The target is a DUF2294 domain-containing protein from Eubacteriales.

Target sequence: MQIGEFKQEIIRVNNKVNIEVFGQGLKSQRVEIFQDKILIIAHNNRVKMLSMVERTDNITSKIMDIALIMEFKDRFITAMEEHLGIKVLTHLKDYDPKSEISASVSILEKPVEELLPTIIVKK

Starting binder, a nanobody numbered sequentially along its chain: QVQLVESGGGLVQAGGSLRLSCAASRRPGILIYDAWFRQAPGKEREFVAKIMPIVGLITYGDSVKGRFTISRDNAEYLVYLQMDSLKPEDTAVYYCAALILYIAGGEISPNEYWGQGTQVTVSS

Predicted structure:
Amino acid sequence: MQIGEFKQEIIRVNNKVNIEVFGQGLKSQRVEIFQDKILIIAHNNRVKMLSMVERTDNITSKIMDIALIMEFKDRFITAMEEHLGIKVLTHLKDYDPKSEISASVSILEKPVEELLPTIIVKK
Amino acid sequence: QVQLVESGGGLVQAGGSLRLSCAASRRPGILIYDAWFRQAPGKEREFVAKIMPIVGLITYGDSVKGRFTISRDNAEYLVYLQMDSLKPEDTAVYYCAALILYIAGGEISPNEYWGQGTQVTVSS
């Protein structure tokens, strides 16, 4: 698999997980690969219900954001293994509601260049 | 359906102690918080204690701080309120509450559940 194809598969997986957790697709994504690390910067529209909770109970809204990020991390790690056969050691993720920007770093077992020859896409 | 049931209420002398329990029938979804509230006759419902387990945050109402302790038994879906140094002013119906976040089919749904309450009476 070429690096460009691999980036497209990551975008597809990340978008699928975002739909499962937040009920919506990402507005944009940028994937950068640095050896054994995958960086994703994306625009995720703020879920309306969470904005409404924030106005009435700011702390509870922040805890809900943490809960959603934890759920996303688990599903992303599972989806990367199921769809690409790639073990993700950890997925570090954060979301800024004001800018609607999400960011993540996935740590892999090996550099992506060493993984590319062995990747089998499950469709 | 989540059902919350309080127990452990009763009559106690001032300066005494009492432990309330709240049992949940199930805990589907993601628990955001468990909490205790109380309501004395003719008064508004008052916040007593809250535990937010994801970050380990515990908060207390000013009138009970230092005397009451909230805790959880994760395995049994139990929440406790240990009430020490009780005062006649603590006389109220005590309610447990929970906020649970559901994620299903791309829908995010926060649901708040309340128990029916347990009476605590502190005699002077």
């Amino acid at each position: 698999m070429q690096i460009g194809e691999f980036k497209q598969e990551i975008i597809r997986v990340n978008n699928k997980v975002n739909i499962e957790v937040f009920g919506q697709g990402l507005k944009s994504q940028r994937v950068e690969i640095f050896q054994d690390k995958i960086l994703i910067i994306a625009h995720n529209n703020r879920v309306k219900m969470l904005s409404m909770v924030e106005r009435t109970d700011n702390i509870t809204s922040k805890i809900m954001d943490i809960a959603l990020i934890m759920e996303f991390k688990d599903r992303f790690i599972t989806a990367m293994e199921e769809h690409l056969g790639i073990k993700v050691l950890t997925h570090l993720k954060d979301y800024d509601p004001k800018s609607e920007i999400s960011a993540s770093v996935s740590i892999l077992e090996k550099p992506v260049e060493e993984l590319l020859p062995t990747i089998i896409v499950k469709k | 359906q989540v059902q919350l049931v309080e127990s452990g209420g009763g009559l106690v002398q001032a300066g005494g102690s009492l432990r309330l329990s709240c049992a949940a029938s199930r805990r589907p979804g993601i628990l955001i918080y468990d909490a205790w509230f109380r309501q004395a006759p003719g008064k508004e419902r008052e916040f007593v204690a809250k535990i937010m387990p994801i970050v380990g945050l515990i908060t207390y109402g000013d009138s009970v701080k230092g005397r009451f302790t909230i805790s959880r038994d994760n395995a049994e879906y139990l929440v406790y309120l240990q009430m020490d140094s009780l005062k006649p002013e603590d006389t109220a119906v005590y309610y447990c509450a929970a906020l649970i976040l559901y994620i299903a089919g791309g829908e995010i749904s926060p649901n708040e559940y309340w128990g029916q309450g347990t009476q605590v009476t502190v005699s002077s």

Every structure and binding effect described here is a computational prediction, not a measurement.

## Round 1: I108V + P110A

I108V + P110A within the binder's CDR3 is predicted to favor binding to the target. V108 keeps the target's F22 and L68 but gives up V47 and M49, while A110 keeps target M49 and releases M64. Lost contacts do not explain a gain, though smaller side chains may let the loop settle more easily on this hydrophobic surface. The variant becomes the current lead.

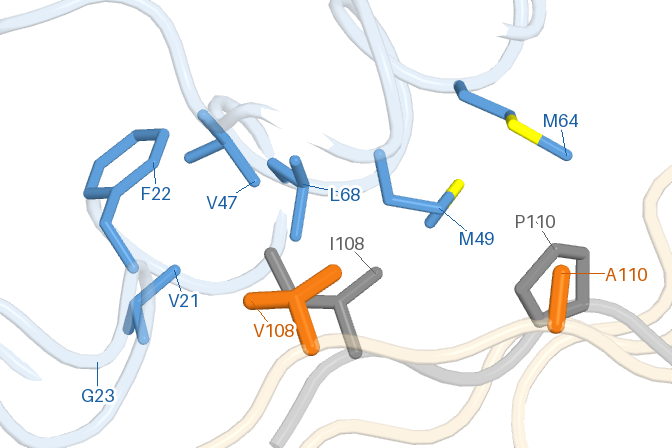
I108V + P110A, with old side chains in gray, new ones in orange, and target residues including F22, M49 and L68 in blue. Each close-up shows one of several predicted models, with close polar atoms joined by dashes; the description keeps to bonds found in a majority of the models.

## Round 2: M52Y + N111Y

The M52Y + N111Y variant's affinity is estimated to be higher than that of the current lead. In CDR2, M52 rests against target T60 and I63. Tyrosine keeps both, reaches target I59 and adds a hydrogen bond to T60. Binder position 111 makes no steady contact before or after, so Y52 is the likelier contributor. Both substitutions carry forward, although the binder's I54 and L101 lose target I63 and M64, respectively.

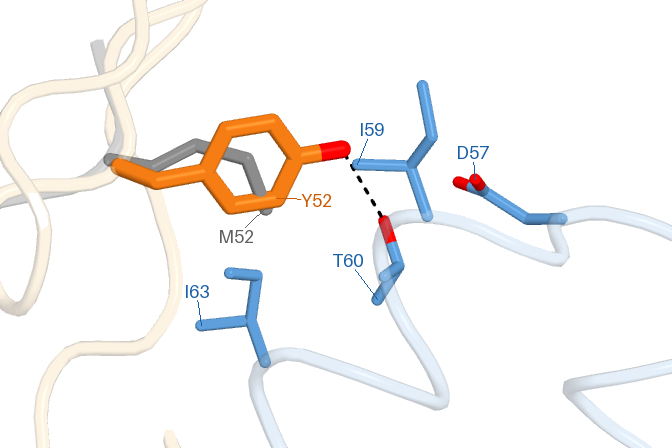
M52Y beside target D57, I59, T60 and I63.

## Round 3: I54T + L101V

With I54T + L101V installed, the nanobody is expected to be a far inferior binder. Position 54 trades target A67 for M70, position 101 trades target L68 for M64, and the binder's V108 also loses L68. Uncovering that leucine may be costly, as may putting a polar threonine against a hydrophobic helix face. The current lead stays.

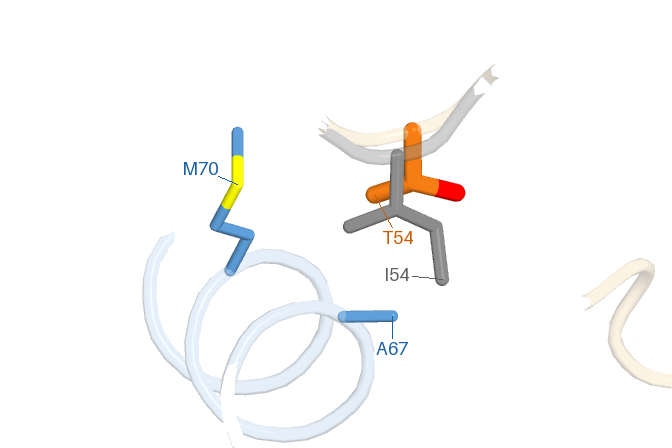
I54T near target A67 and M70, with the old binder laid onto the new pose.

## Round 4: L101V + G106L

With L101V + G106L, predicted binding weakens. V101 again meets target M64 in place of L68, suggesting that valine is too short to do leucine's job. The binder's G106 only grazes target I19, E20 and G23, and leucine gains no firm contact for its added bulk. Neither substitution is kept.

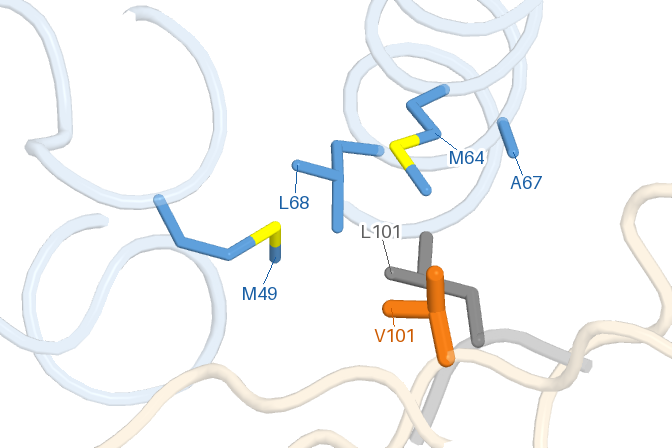
L101V among target M49, M64, A67 and L68.

## Round 5: G106V + A110L

As for G106V + A110L, this binder is modelled to hold the target more loosely than the current lead. L110 adds target M64 to its M49 contact, but the binder's L99 loses M64, and its V108 exchanges target L68 for M49. V106 merely brushes target G23. The larger residue at 110 may be gaining its contact at its neighbors' expense.

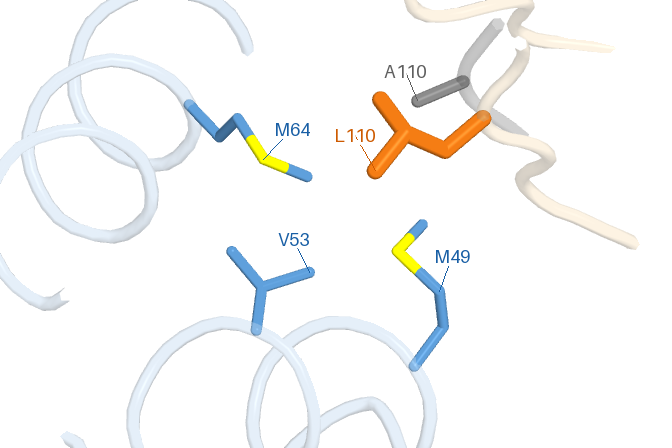
A110L beside target M49, V53 and M64.

## Round 6: I30V + Y52M + L101W

I30V + Y52M + L101W in the binding loops is predicted to strongly disfavor binding. No reliable bound structure emerges, so the new contacts are unknown. The binder's I30 only skims the target in the current lead, which points to two likelier causes: methionine removes tyrosine's hydrogen bond to target T60, and tryptophan may be too large for the space beside target L68.

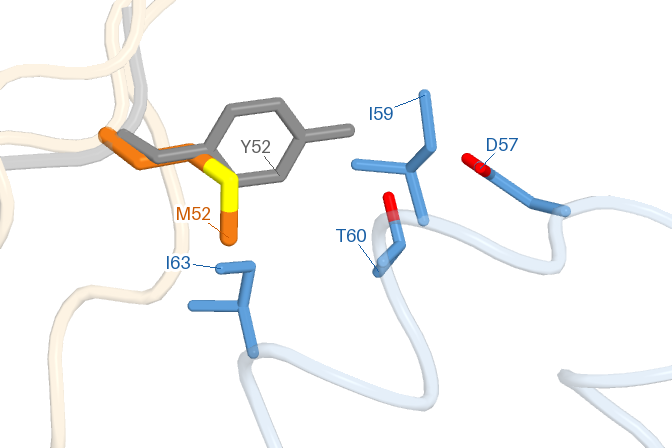
Y52M near target I59, T60 and I63, with the variant laid onto the earlier design's pose.

## Round 7: Y52V + V108L

The Y52V + V108L variant's affinity is estimated to be far lower than the current lead's. V52 retains only target I63, losing I59 and the T60 hydrogen bond. Nearby, the binder's Y33 leaves target T60, and its K50 loses a salt bridge to target D57. L108 swaps target F22 for V47 and L50. The binder's I54 and V55 now reach target I66, suggesting that CDR2 has slid away from its polar anchors.

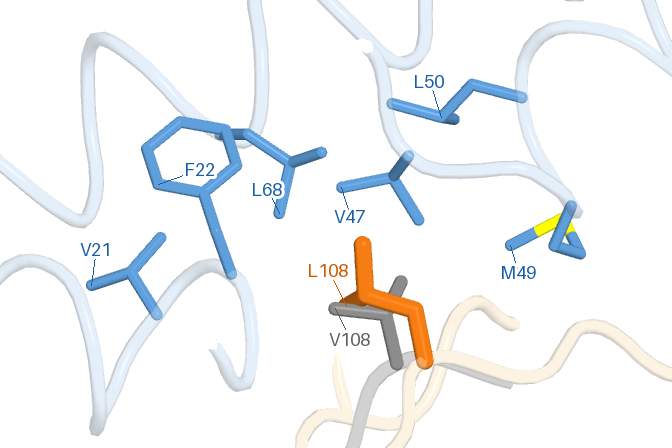
V108L among target F22, V47, L50 and L68.

## Round 8: I32Y + A110M

With I32Y + A110M installed, the design is expected to prove a much poorer binder. In the current lead, CDR1's I32 sits against target I63 and M64, and CDR3's A110 against target M49. The variant cannot be placed on the target with confidence. Both replacements are larger, so crowding is plausible at either site.

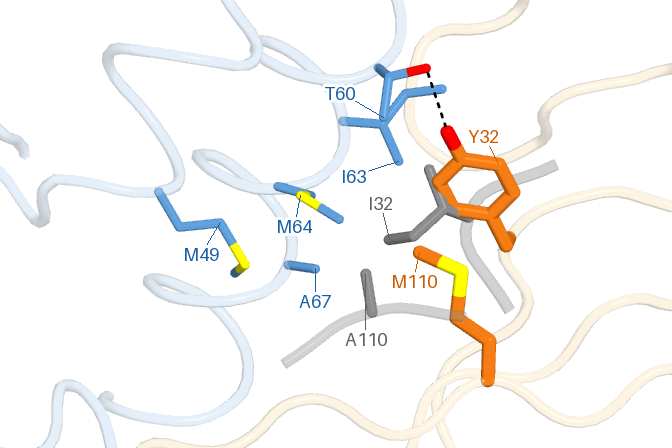
I32Y + A110M with target M49, I63 and M64.

## Round 9: L57V + L101F + I103P

With L57V + L101F + I103P, computed binding weakens. F101 spreads over target M49, M64, A67 and L68, but the binder's V108 loses L68 and its A110 loses M49. P103 keeps target E71 while giving up isoleucine's contacts with V21 and L68, and V57 loses a faint touch on target I59. The ring's wider reach apparently fails to repay the packing lost around it.

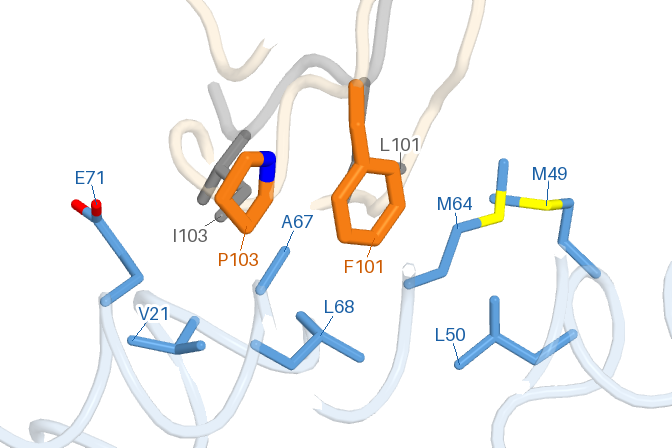
L101F + I103P among target V21, M49, M64, L68 and E71.

## Round 10: Y33E + Y52P

Carrying Y33E + Y52P, the binder is predicted to hold the target far more loosely. Both tyrosines lie against target T60 in the current lead, and without them no dependable pose is found. Proline cannot reproduce Y52's side-chain hydrogen bond, and glutamate may be repelled by the target's nearby D57.

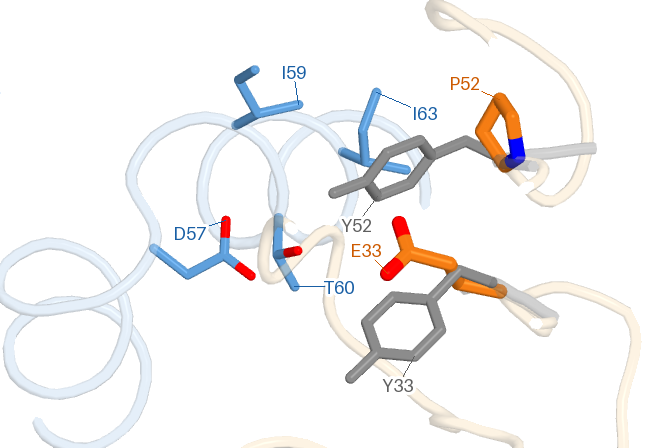
Y33E + Y52P near target D57 and T60, with the variant laid onto the earlier design's pose.

## Round 11: I32K + L101E + G106R

I32K + L101E + G106R within the binding region is computed to disfavor binding heavily. The binder's I32 and L101 normally cover target I63, M64 and L68, whereas the variant has no trustworthy placement. Burying a charge means stripping away its water, and these nonpolar partners offer nothing in return, which probably contributes to the decline.

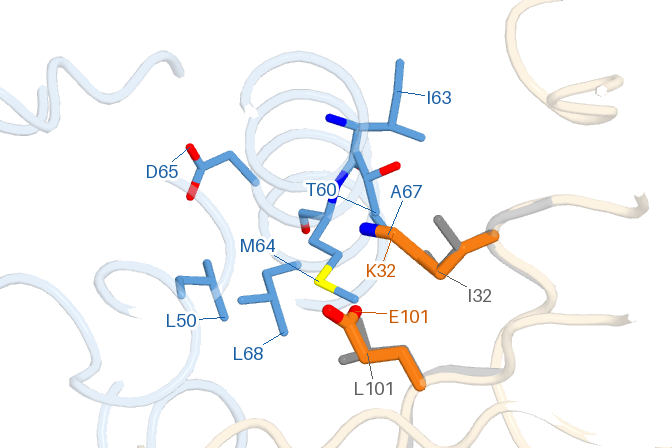
I32K + L101E near target I63, M64 and L68, with the variant laid onto the earlier design's pose.

## Round 12: P28T + E107K + V108P

The estimated affinity of the P28T + E107K + V108P variant is higher than that of the current lead. Where E107 only grazes target G23, K107 lies against it and hydrogen bonds to Q24 in the same target loop. P108 keeps target F22 and L68, adds V47, and may stiffen CDR3 in a useful shape. Binder position 28 has no steady contact either way, so the CDR3 pair probably matters more. All three substitutions join the current lead.

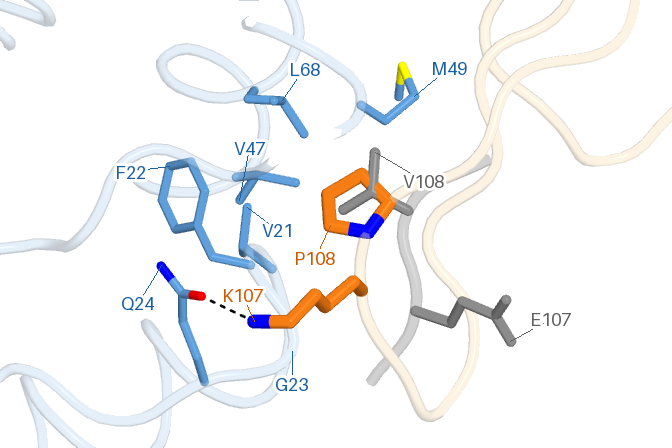
E107K + V108P beside target F22, G23, Q24, V47 and L68.

## Round 13: Y52L + K107D + S109M

With Y52L + K107D + S109M in place, a far inferior binder is predicted. L52 holds target I63 but loses I59 and T60, and the short, acidic D107 only brushes target F22 and G23. Binder position 109 remains marginal to target M49. The hydrogen bonds to target T60 and Q24 thus vanish together, a likely reason for the large drop.

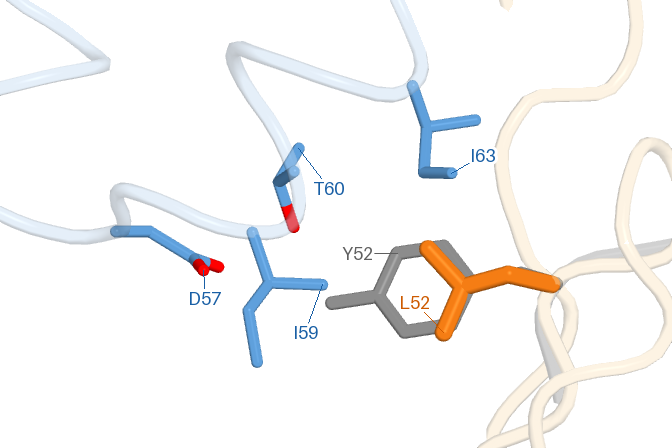
Y52L beside target D57, I59, T60 and I63.

## Round 14: I32V + Y52P

With I32V + Y52P, modelled binding weakens sharply. The bound arrangement is too uncertain to give new contacts. Valine shortens the side chain that covers target I63 and M64, while proline removes the ring lying against target I59 and T60 and may distort the CDR2 backbone.

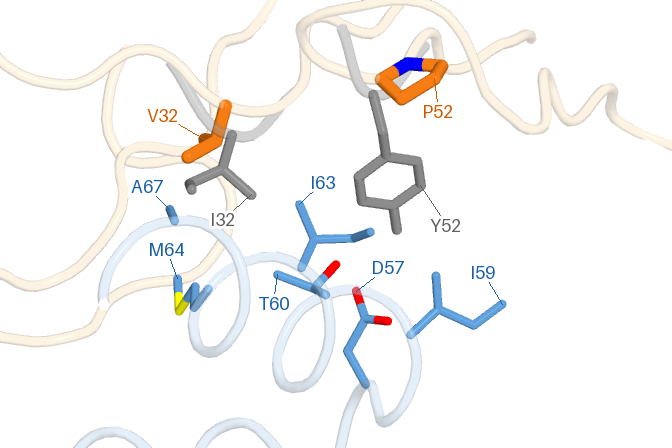
I32V + Y52P near target T60, I63 and M64, with the variant laid onto the earlier design's pose.

## Round 15: I32Y + A110W

As for I32Y + A110W, the binder is expected to grip the target much more loosely. As in round 8, no convincing pose replaces the contacts of binder I32 with target I63 and M64 and of binder A110 with target M49. Excess bulk is again the suspect, but both rounds enlarge both positions, so neither can be singled out.

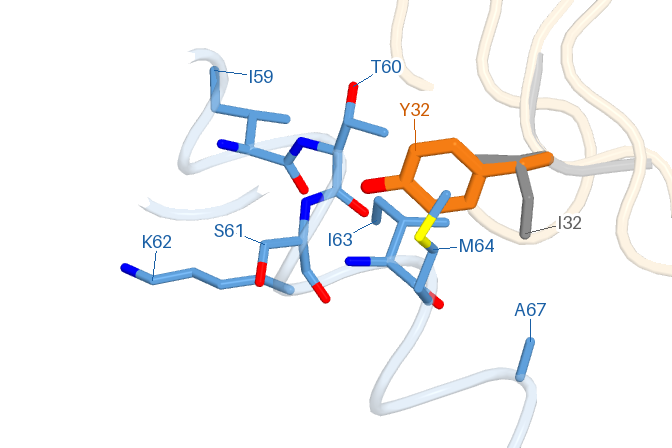
I32Y among target T60, I63, M64 and A67.

## Round 16: I32M + L101I

I32M + L101I at the binder's interface is predicted to strongly disfavor binding. M32 trades target I63 for A67. L101 touches both target M64 and L68 in the current lead, but I101 keeps only M64. The binder's P108 also loses L68, and its K107 loses the hydrogen bond to target Q24. Both substitutions preserve hydrophobicity and approximate size, so side-chain shape seems to matter too.

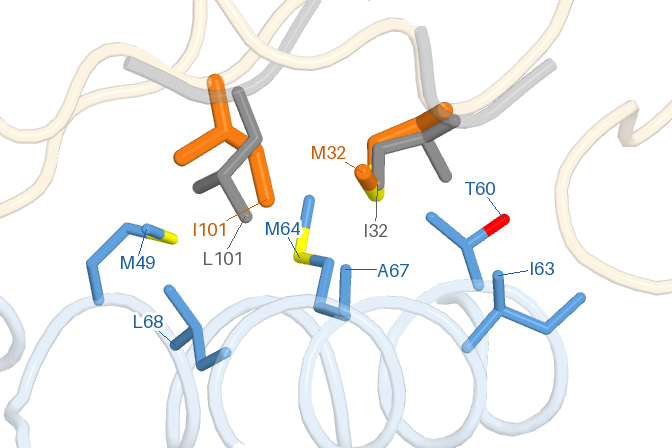
I32M + L101I among target I63, M64, A67 and L68.

## Round 17: Y33H + Y52H

The Y33H + Y52H variant's affinity is estimated to be lower than the current lead's. H52 keeps target I63 and the T60 hydrogen bond but misses I59, and H33 scarcely reaches T60. The binder's I32 also loses target I63, and its K107 leaves target G23 and Q24. The surviving hydrogen bond may limit the damage, but the smaller rings appear to pack less well.

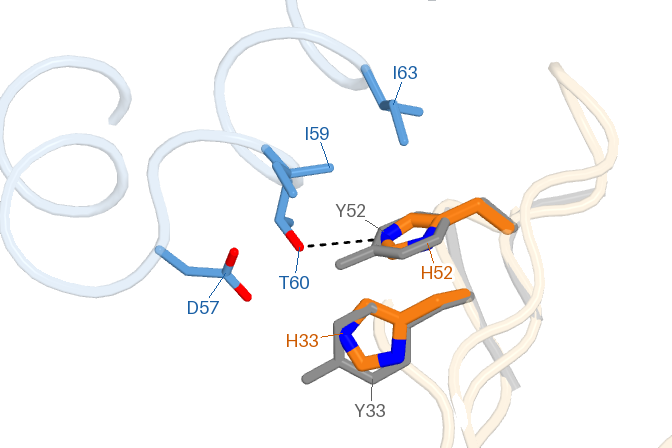
Y33H + Y52H beside target D57, I59, T60 and I63.

## The final design

The best design is the round 12 variant, which carries P28T + M52Y + E107K + I108P + P110A + N111Y relative to the start. It is predicted to bind far better than the starting nanobody, with a confidently modelled interface.

Final sequence: QVQLVESGGGLVQAGGSLRLSCAASRRTGILIYDAWFRQAPGKEREFVAKIYPIVGLITYGDSVKGRFTISRDNAEYLVYLQMDSLKPEDTAVYYCAALILYIAGGKPSAYEYWGQGTQVTVSS

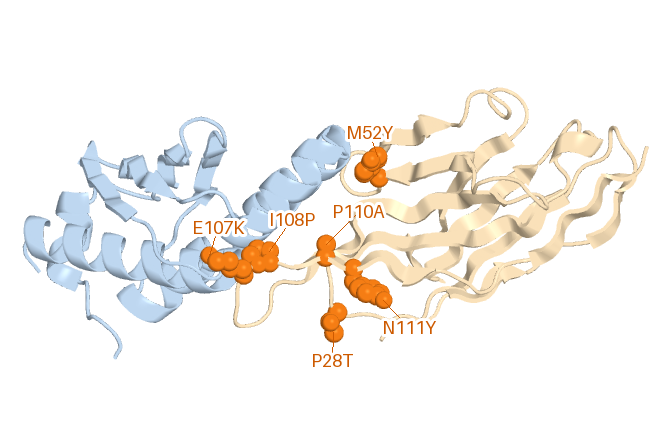
The final complex, with the target in pale blue, the binder in pale orange, and side chains that differ from the start as orange spheres.

The predictions favor closely fitted aliphatic side chains over the target's helical I63, M64, A67 and L68, supplied by the binder's I30, I32, I54, V55, L99, L101 and I103. Beside them, a compact residue at binder position 108, proline in the best design, covers target F22, V47 and L68, and a small alanine at 110 suits target M49.

Polar contacts flank this core. On one side, binder Y52 hydrogen bonds to target T60, binder Y33 rests against the same threonine, and binder K50 pairs with target D57. On the other, binder K107 hydrogen bonds to target Q24.

Every round changes several residues, so single-position preferences remain inferences. Within that limit, the predictions argue against replacing the binder's I32, Y52 or L101, even with similar residues, against enlarging its G106 or A110, and against placing charges on the target's hydrophobic face.